User: The target is large ribosomal subunit protein uL23: MNLNDVIKGPLITEKLDKAREKFRQYSFIVDRKATKHDVARAVETLFKVTVEGVNTNIVRGKIKRVGRSIGKRPNFKKAVVTLKQGDSIELFEGGAA
The starting binder is: QSFIDFFKLLGSLAREKVREFLKENGTISKKDIKELAREISRKIEERYKKRKPKNEDERERVYWYKRGAYYLALRFLALFVKSQ

Computed backbone of the complex, before any changes:
Amino acid sequence: MNLNDVIKGPLITEKLDKAREKFRQYSFIVDRKATKHDVARAVETLFKVTVEGVNTNIVRGKIKRVGRSIGKRPNFKKAVVTLKQGDSIELFEGGAA
Amino acid sequence: QSFIDFFKLLGSLAREKVREFLKENGTISKKDIKELAREISRKIEERYKKRKPKNEDERERVYWYKRGAYYLALRFLALFVKSQ
């Protein structure tokens, strides 16, 4: 799978931020067709880190109300990536010159 | 719009804001960081409003970028404050 198609966005909340600090875990929204291996490859390549493990699961979409209509958001695939000790996902913007 | 492009954009904005704020004010508080994060989040929202998504994948990406922008900006701002 194309590495740029694997990761669709960040998944950051106050709860997940604590897990990242304590367990070297980062959460992303990924393509539903992406495997654990696709995710590991994408994260390692894009962020130049070593991935220790990946856990994926489908998160159920929440029911939403739009005016008088009720719809359900599509399910999405969540990936929790654990990095090797000493690695972090921090992009250095000033040094890329 | 790939995720790495979004990530780099957010980091660039955060770095610029920290440098400008410190140059003008000398110090930066947690309240200031939160306000800067809100400014960055608004810029992200405006940027993606100017570009209509071409397909469902792009629409989904824009949704998650907007939703994550504030907290990711907070992270970058804190990082760059520490490095100054």

Reply: All structures and binding effects discussed here are computed predictions, not experimental measurements.

User: The first candidate is R61Q, in the binder's third helix. What does it do?

Reply: R61 hydrogen-bonds to the backbone of target N4 and I7 and lies against K8. The candidate ranks far worse. The model cannot place it reliably, perhaps because glutamine lacks arginine's reach and charge for engaging that backbone.

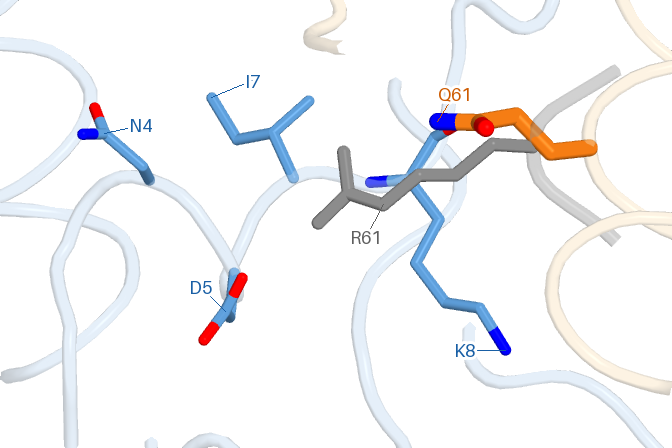
R61Q near target N4, D5, I7 and K8, with the old side chain gray, the new one orange and target residues blue. In every panel, a dashed line is a polar contact in that particular model; the text counts only contacts that most of the models share.

User: What about D57S with Y71R, in the same helix?

Reply: D57 forms a salt bridge with target K8 but sits near the like-charged D31, while Y71 rests on I12 and E14. The pair is predicted to be beneficial and becomes the best design so far. S57 hydrogen-bonds to target D5 and K8, and R71 keeps the I12 contact. Relieving repulsion may help, but neither mutation can be credited alone.

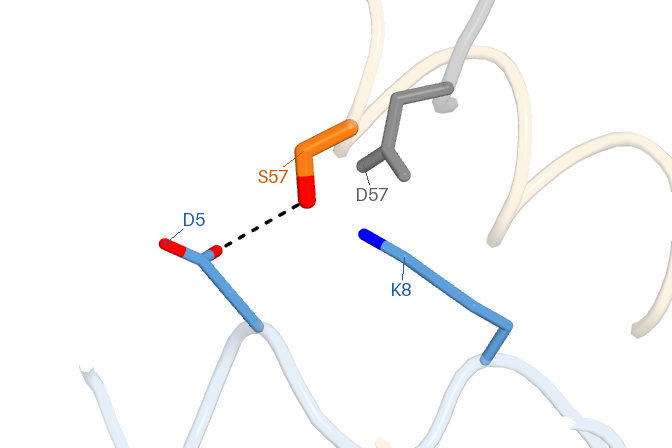
D57S beside target D5 and K8.

User: And F6Q, in the first helix?

Reply: F6 only grazes target P10. Predicted affinity is much lower. Q6 makes no lasting contact, and binder F3, W64 and Y65 each lose some packing, so the ring may support the surrounding interface.

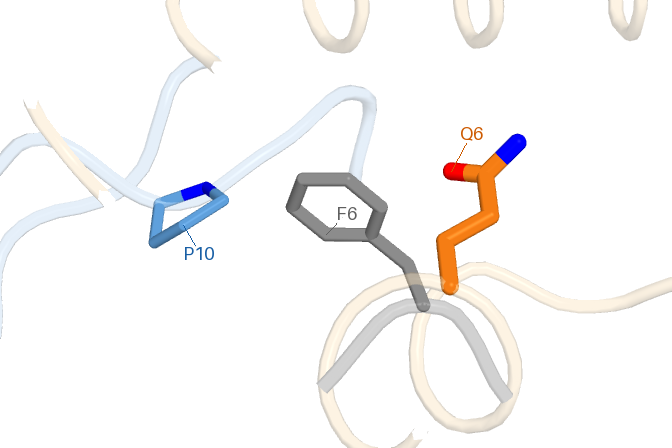
F6Q near target P10.

User: How does G68A fare, in the third helix?

Reply: G68 has no consistent contact with the target. The modelled interaction gets stronger, and this is now the best design so far. A68 rests on target P10. Its methyl probably fills a small gap, and alanine also favors a helix more than glycine does.

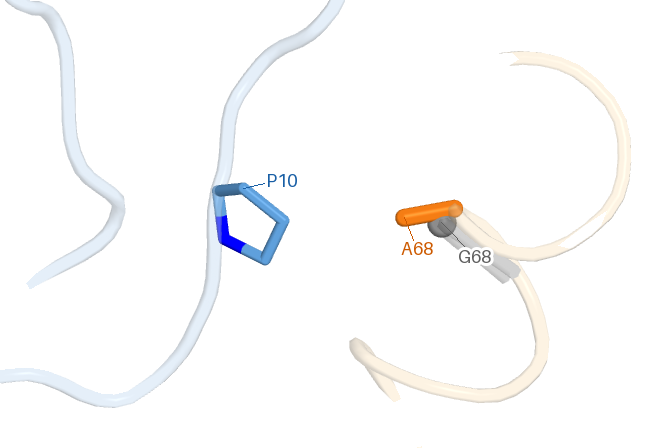
G68A beside target P10.

User: What happens with Q1R, at the binder's N-terminus?

Reply: Q1 lies against target L46. The mutation ranks worse. R1 hardly reaches L46, and a charged group may be a poor partner for that hydrophobic side chain.

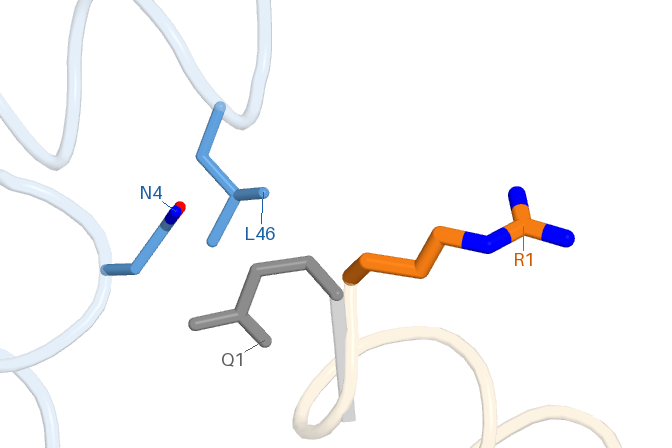
Q1R near target N4 and L46.

User: And E60R, in the third helix?

Reply: E60 packs against target K8 and forms a salt bridge with it, though the acidic D31 is close. By the model, the candidate is far less likely to bind. No dependable binding arrangement emerges, plausibly because attraction to K8 turns into repulsion.

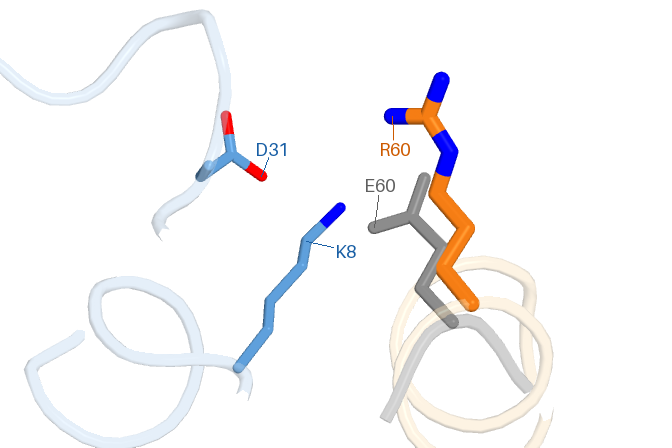
E60R near target K8 and D31.

User: What does Y63M do, one turn along?

Reply: Y63 sits against target P74. The change is predicted to be strongly deleterious. M63 has no stable contact, and packing shifts around binder F3 and I4. A flat aromatic ring probably suits the proline better than a flexible chain.

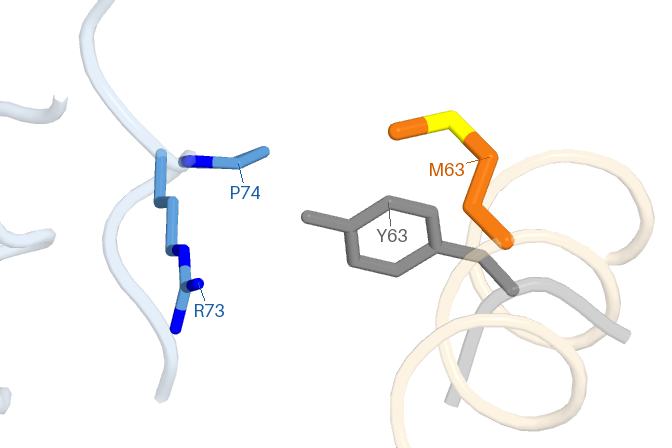
Y63M near target R73 and P74.

User: How about Q1F with R71L?

Reply: Binder Q1 touches target L46, and R71 touches I12. Together the mutations rank far worse. L71 still meets I12, but F1 makes no sustained contact, and binder F3, I4 and W64 lose some packing. Either mutation could be responsible.

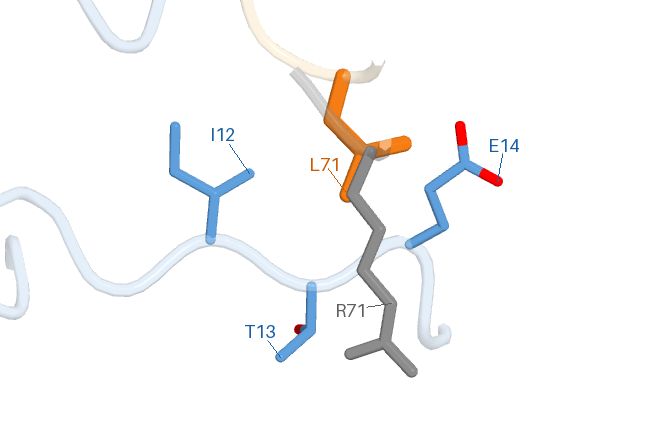
R71L beside target I12, T13 and E14.

User: And F76Y, in the binder's third helix?

Reply: This phenylalanine lies on target G94. The modelled interaction gets much weaker. Y76 hydrogen-bonds to the backbone of target L91 and touches G94 and G95, but binder F3, I4 and Y65 lose contacts. Accommodating the hydroxyl may disturb the wider fit.

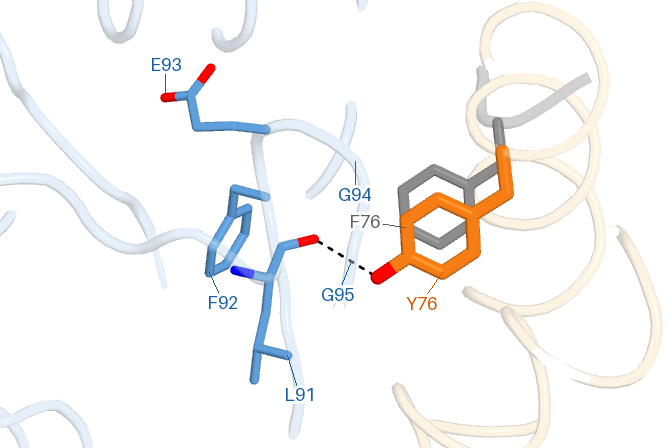
F76Y beside target L91 through G95.

User: What about K8R, in the binder's first helix?

Reply: The binder's K8 rests on target A97. Predicted affinity is higher, making this the best design so far. R8 only brushes target L91, G95 and A97, while binder R75 gains a salt bridge with E21 and binder F76 gains packing on F92. The benefit may be indirect, since arginine's own contacts explain little.

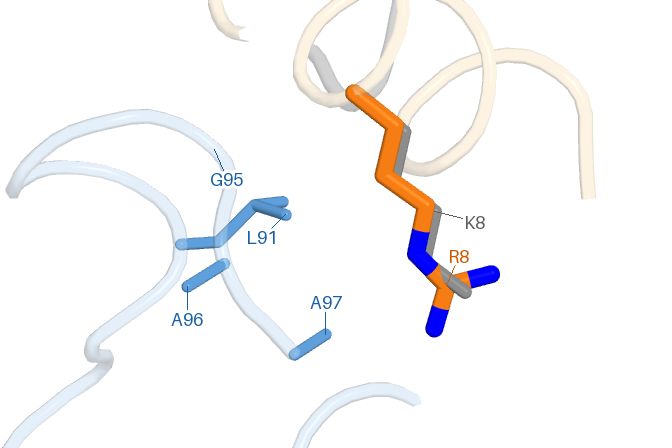
K8R near target L91, G95, A96 and A97.

User: And R8L at that position?

Reply: R8 has just those light contacts with target L91, G95 and A97. This candidate is less likely to bind, by the model. L8 settles against L91, but the newly gained contacts with target E21 and F92 disappear. Arginine may better support the arrangement near the target's tail.

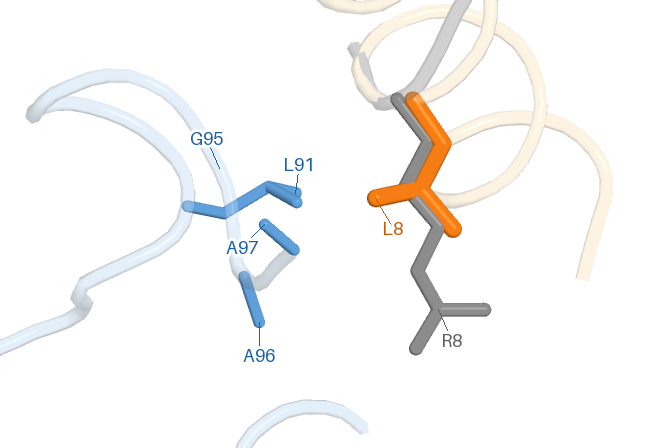
R8L near target L91, G95, A96 and A97.

User: How does L72F fare, in the third helix?

Reply: L72 sits against target I12. The candidate ranks far worse. F72 spreads across target P10, L11, I12 and F92, while binder F3, R75 and F76 lose contacts. The larger ring probably crowds an already snug site.

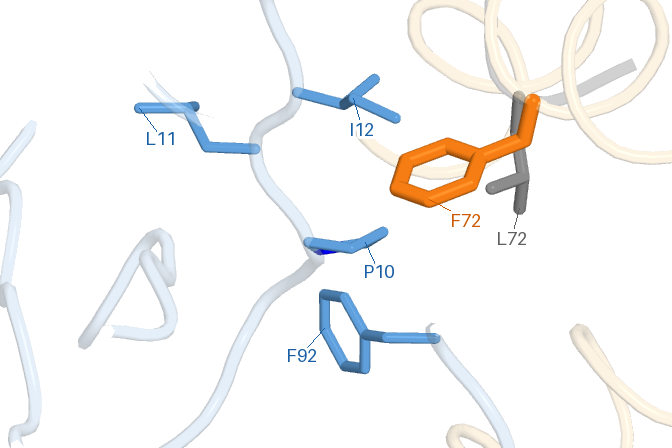
L72F beside target P10, L11, I12 and F92.

User: What does F76Y do now that the binder carries R8?

Reply: Here the phenylalanine covers target F92, G94 and G95. The mutation is again predicted to be strongly deleterious. Y76 bonds to the backbone of target L91 and touches L91 and G94, but binder F3, R15 and Y65 lose contacts. The added hydrogen bond apparently cannot pay for the disruption.

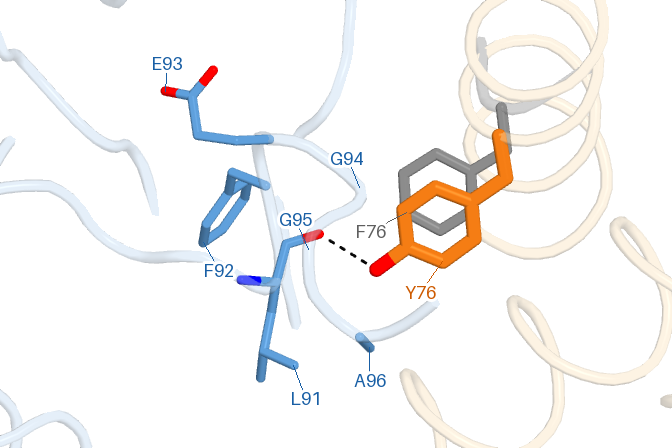
F76Y beside target L91 through A96.

User: And Y65Q with R67K, also in the third helix?

Reply: Y65 covers target G9 and P10, while R67 sits near the like-charged R73. Predicted affinity falls sharply. Q65 scarcely touches target K8, and K67 remains close to R73. Losing the aromatic cover is a plausible cause, though the two effects cannot be separated.

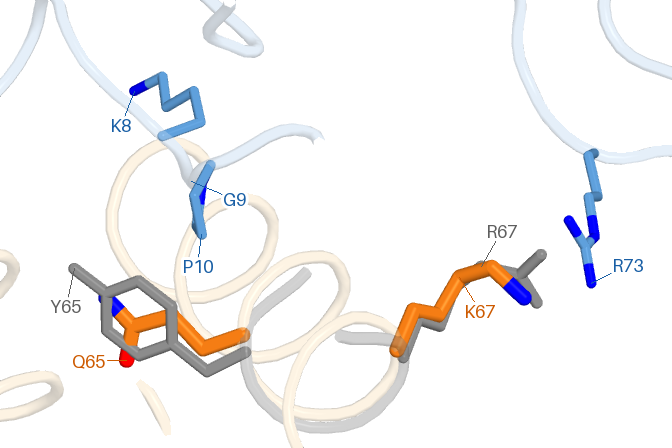
Y65Q and R67K near target K8, G9, P10 and R73.

User: What happens with R71K?

Reply: R71 leans on target I12. The mutation ranks better and joins the best design so far. K71 keeps that contact. Binder R75 now also meets I12 and leaves the like-charged R20, though it gives up salt bridges with E21 and E93. The slimmer lysine may leave R75 room to settle.

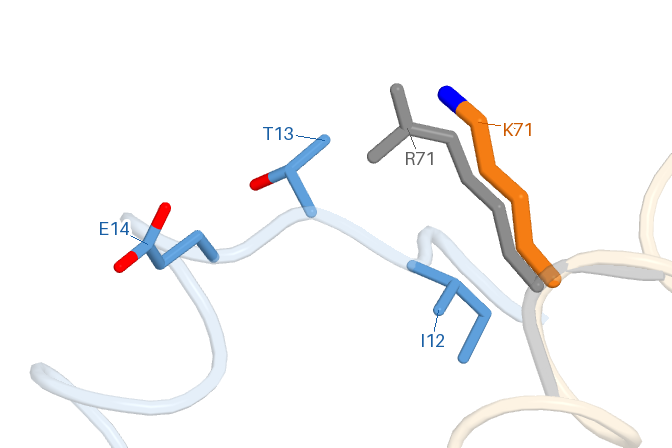
R71K beside target I12, T13 and E14.

User: How about Y63L with F80A, both in the third helix?

Reply: Y63 rests on target P74, and F80 on G94. The modelled interaction becomes far weaker. Neither replacement holds a contact, and binder F3 and I4 lose some packing. This fits the Y63M result, but F80A may contribute too.

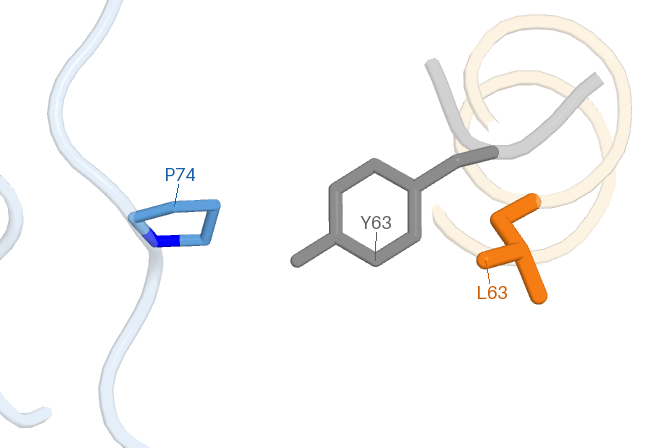
Y63L near target P74.

User: And A68F?

Reply: A68 sits against target P10. By the model, binding is much less likely. F68 reaches target P10, L11 and I12, but the binder shifts, and its F3 loses F28, L91 and F92. The space that accepts a methyl seems too small for a ring.

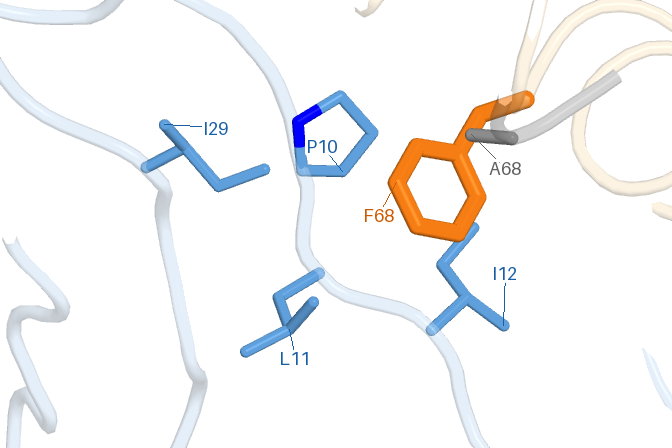
A68F near target P10, L11, I12 and I29.

User: Which design comes out best overall?

Reply: The one carrying K8R, D57S, G68A and Y71K, the last reached by way of arginine. It ranks far better than the start, and its interface is predicted with confidence.

Its sequence is: QSFIDFFRLLGSLAREKVREFLKENGTISKKDIKELAREISRKIEERYKKRKPKNESERERVYWYKRAAYKLALRFLALFVKSQ

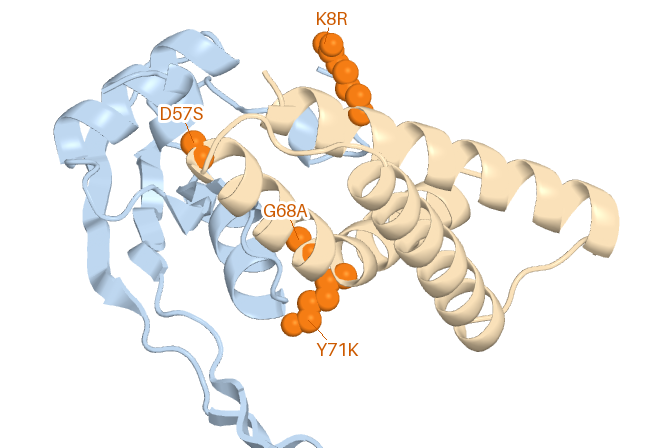
The whole final complex, with the target pale blue, the binder pale orange and side chains that differ from the start as orange spheres.

User: What does this target want from a binder?

Reply: The predictions favor a closely fitted hydrophobic center. Binder F3, I4 and F7 together cover the patch formed by target P10, F28, F47, L91 and F92, with F6 apparently supporting them. In the third helix, Y63, W64 and Y65 lay aromatic rings against target P74, I29, G9 and P10. Alanine suits position 68 against P10, leucine suits 72 against I12, and phenylalanine suits 76 near the target's tail.

Around that center, the model favors acidic E60 facing target K8 and long, basic R61 reaching the backbone of N4. It prefers arginine at binder position 8, which bonds to the backbone of target A97 in the final complex, and lysine over arginine at 71. Serine fits at 57, although it only appears as part of a paired change.

The predictions argue against reversing the charge at 60, shortening R61, putting arginine at 1, removing the rings at 6 or 63, enlarging 68 or 72 to phenylalanine, and adding a hydroxyl at 76. Extra contacts at one position tend not to help when the rest of the interface loses its fit.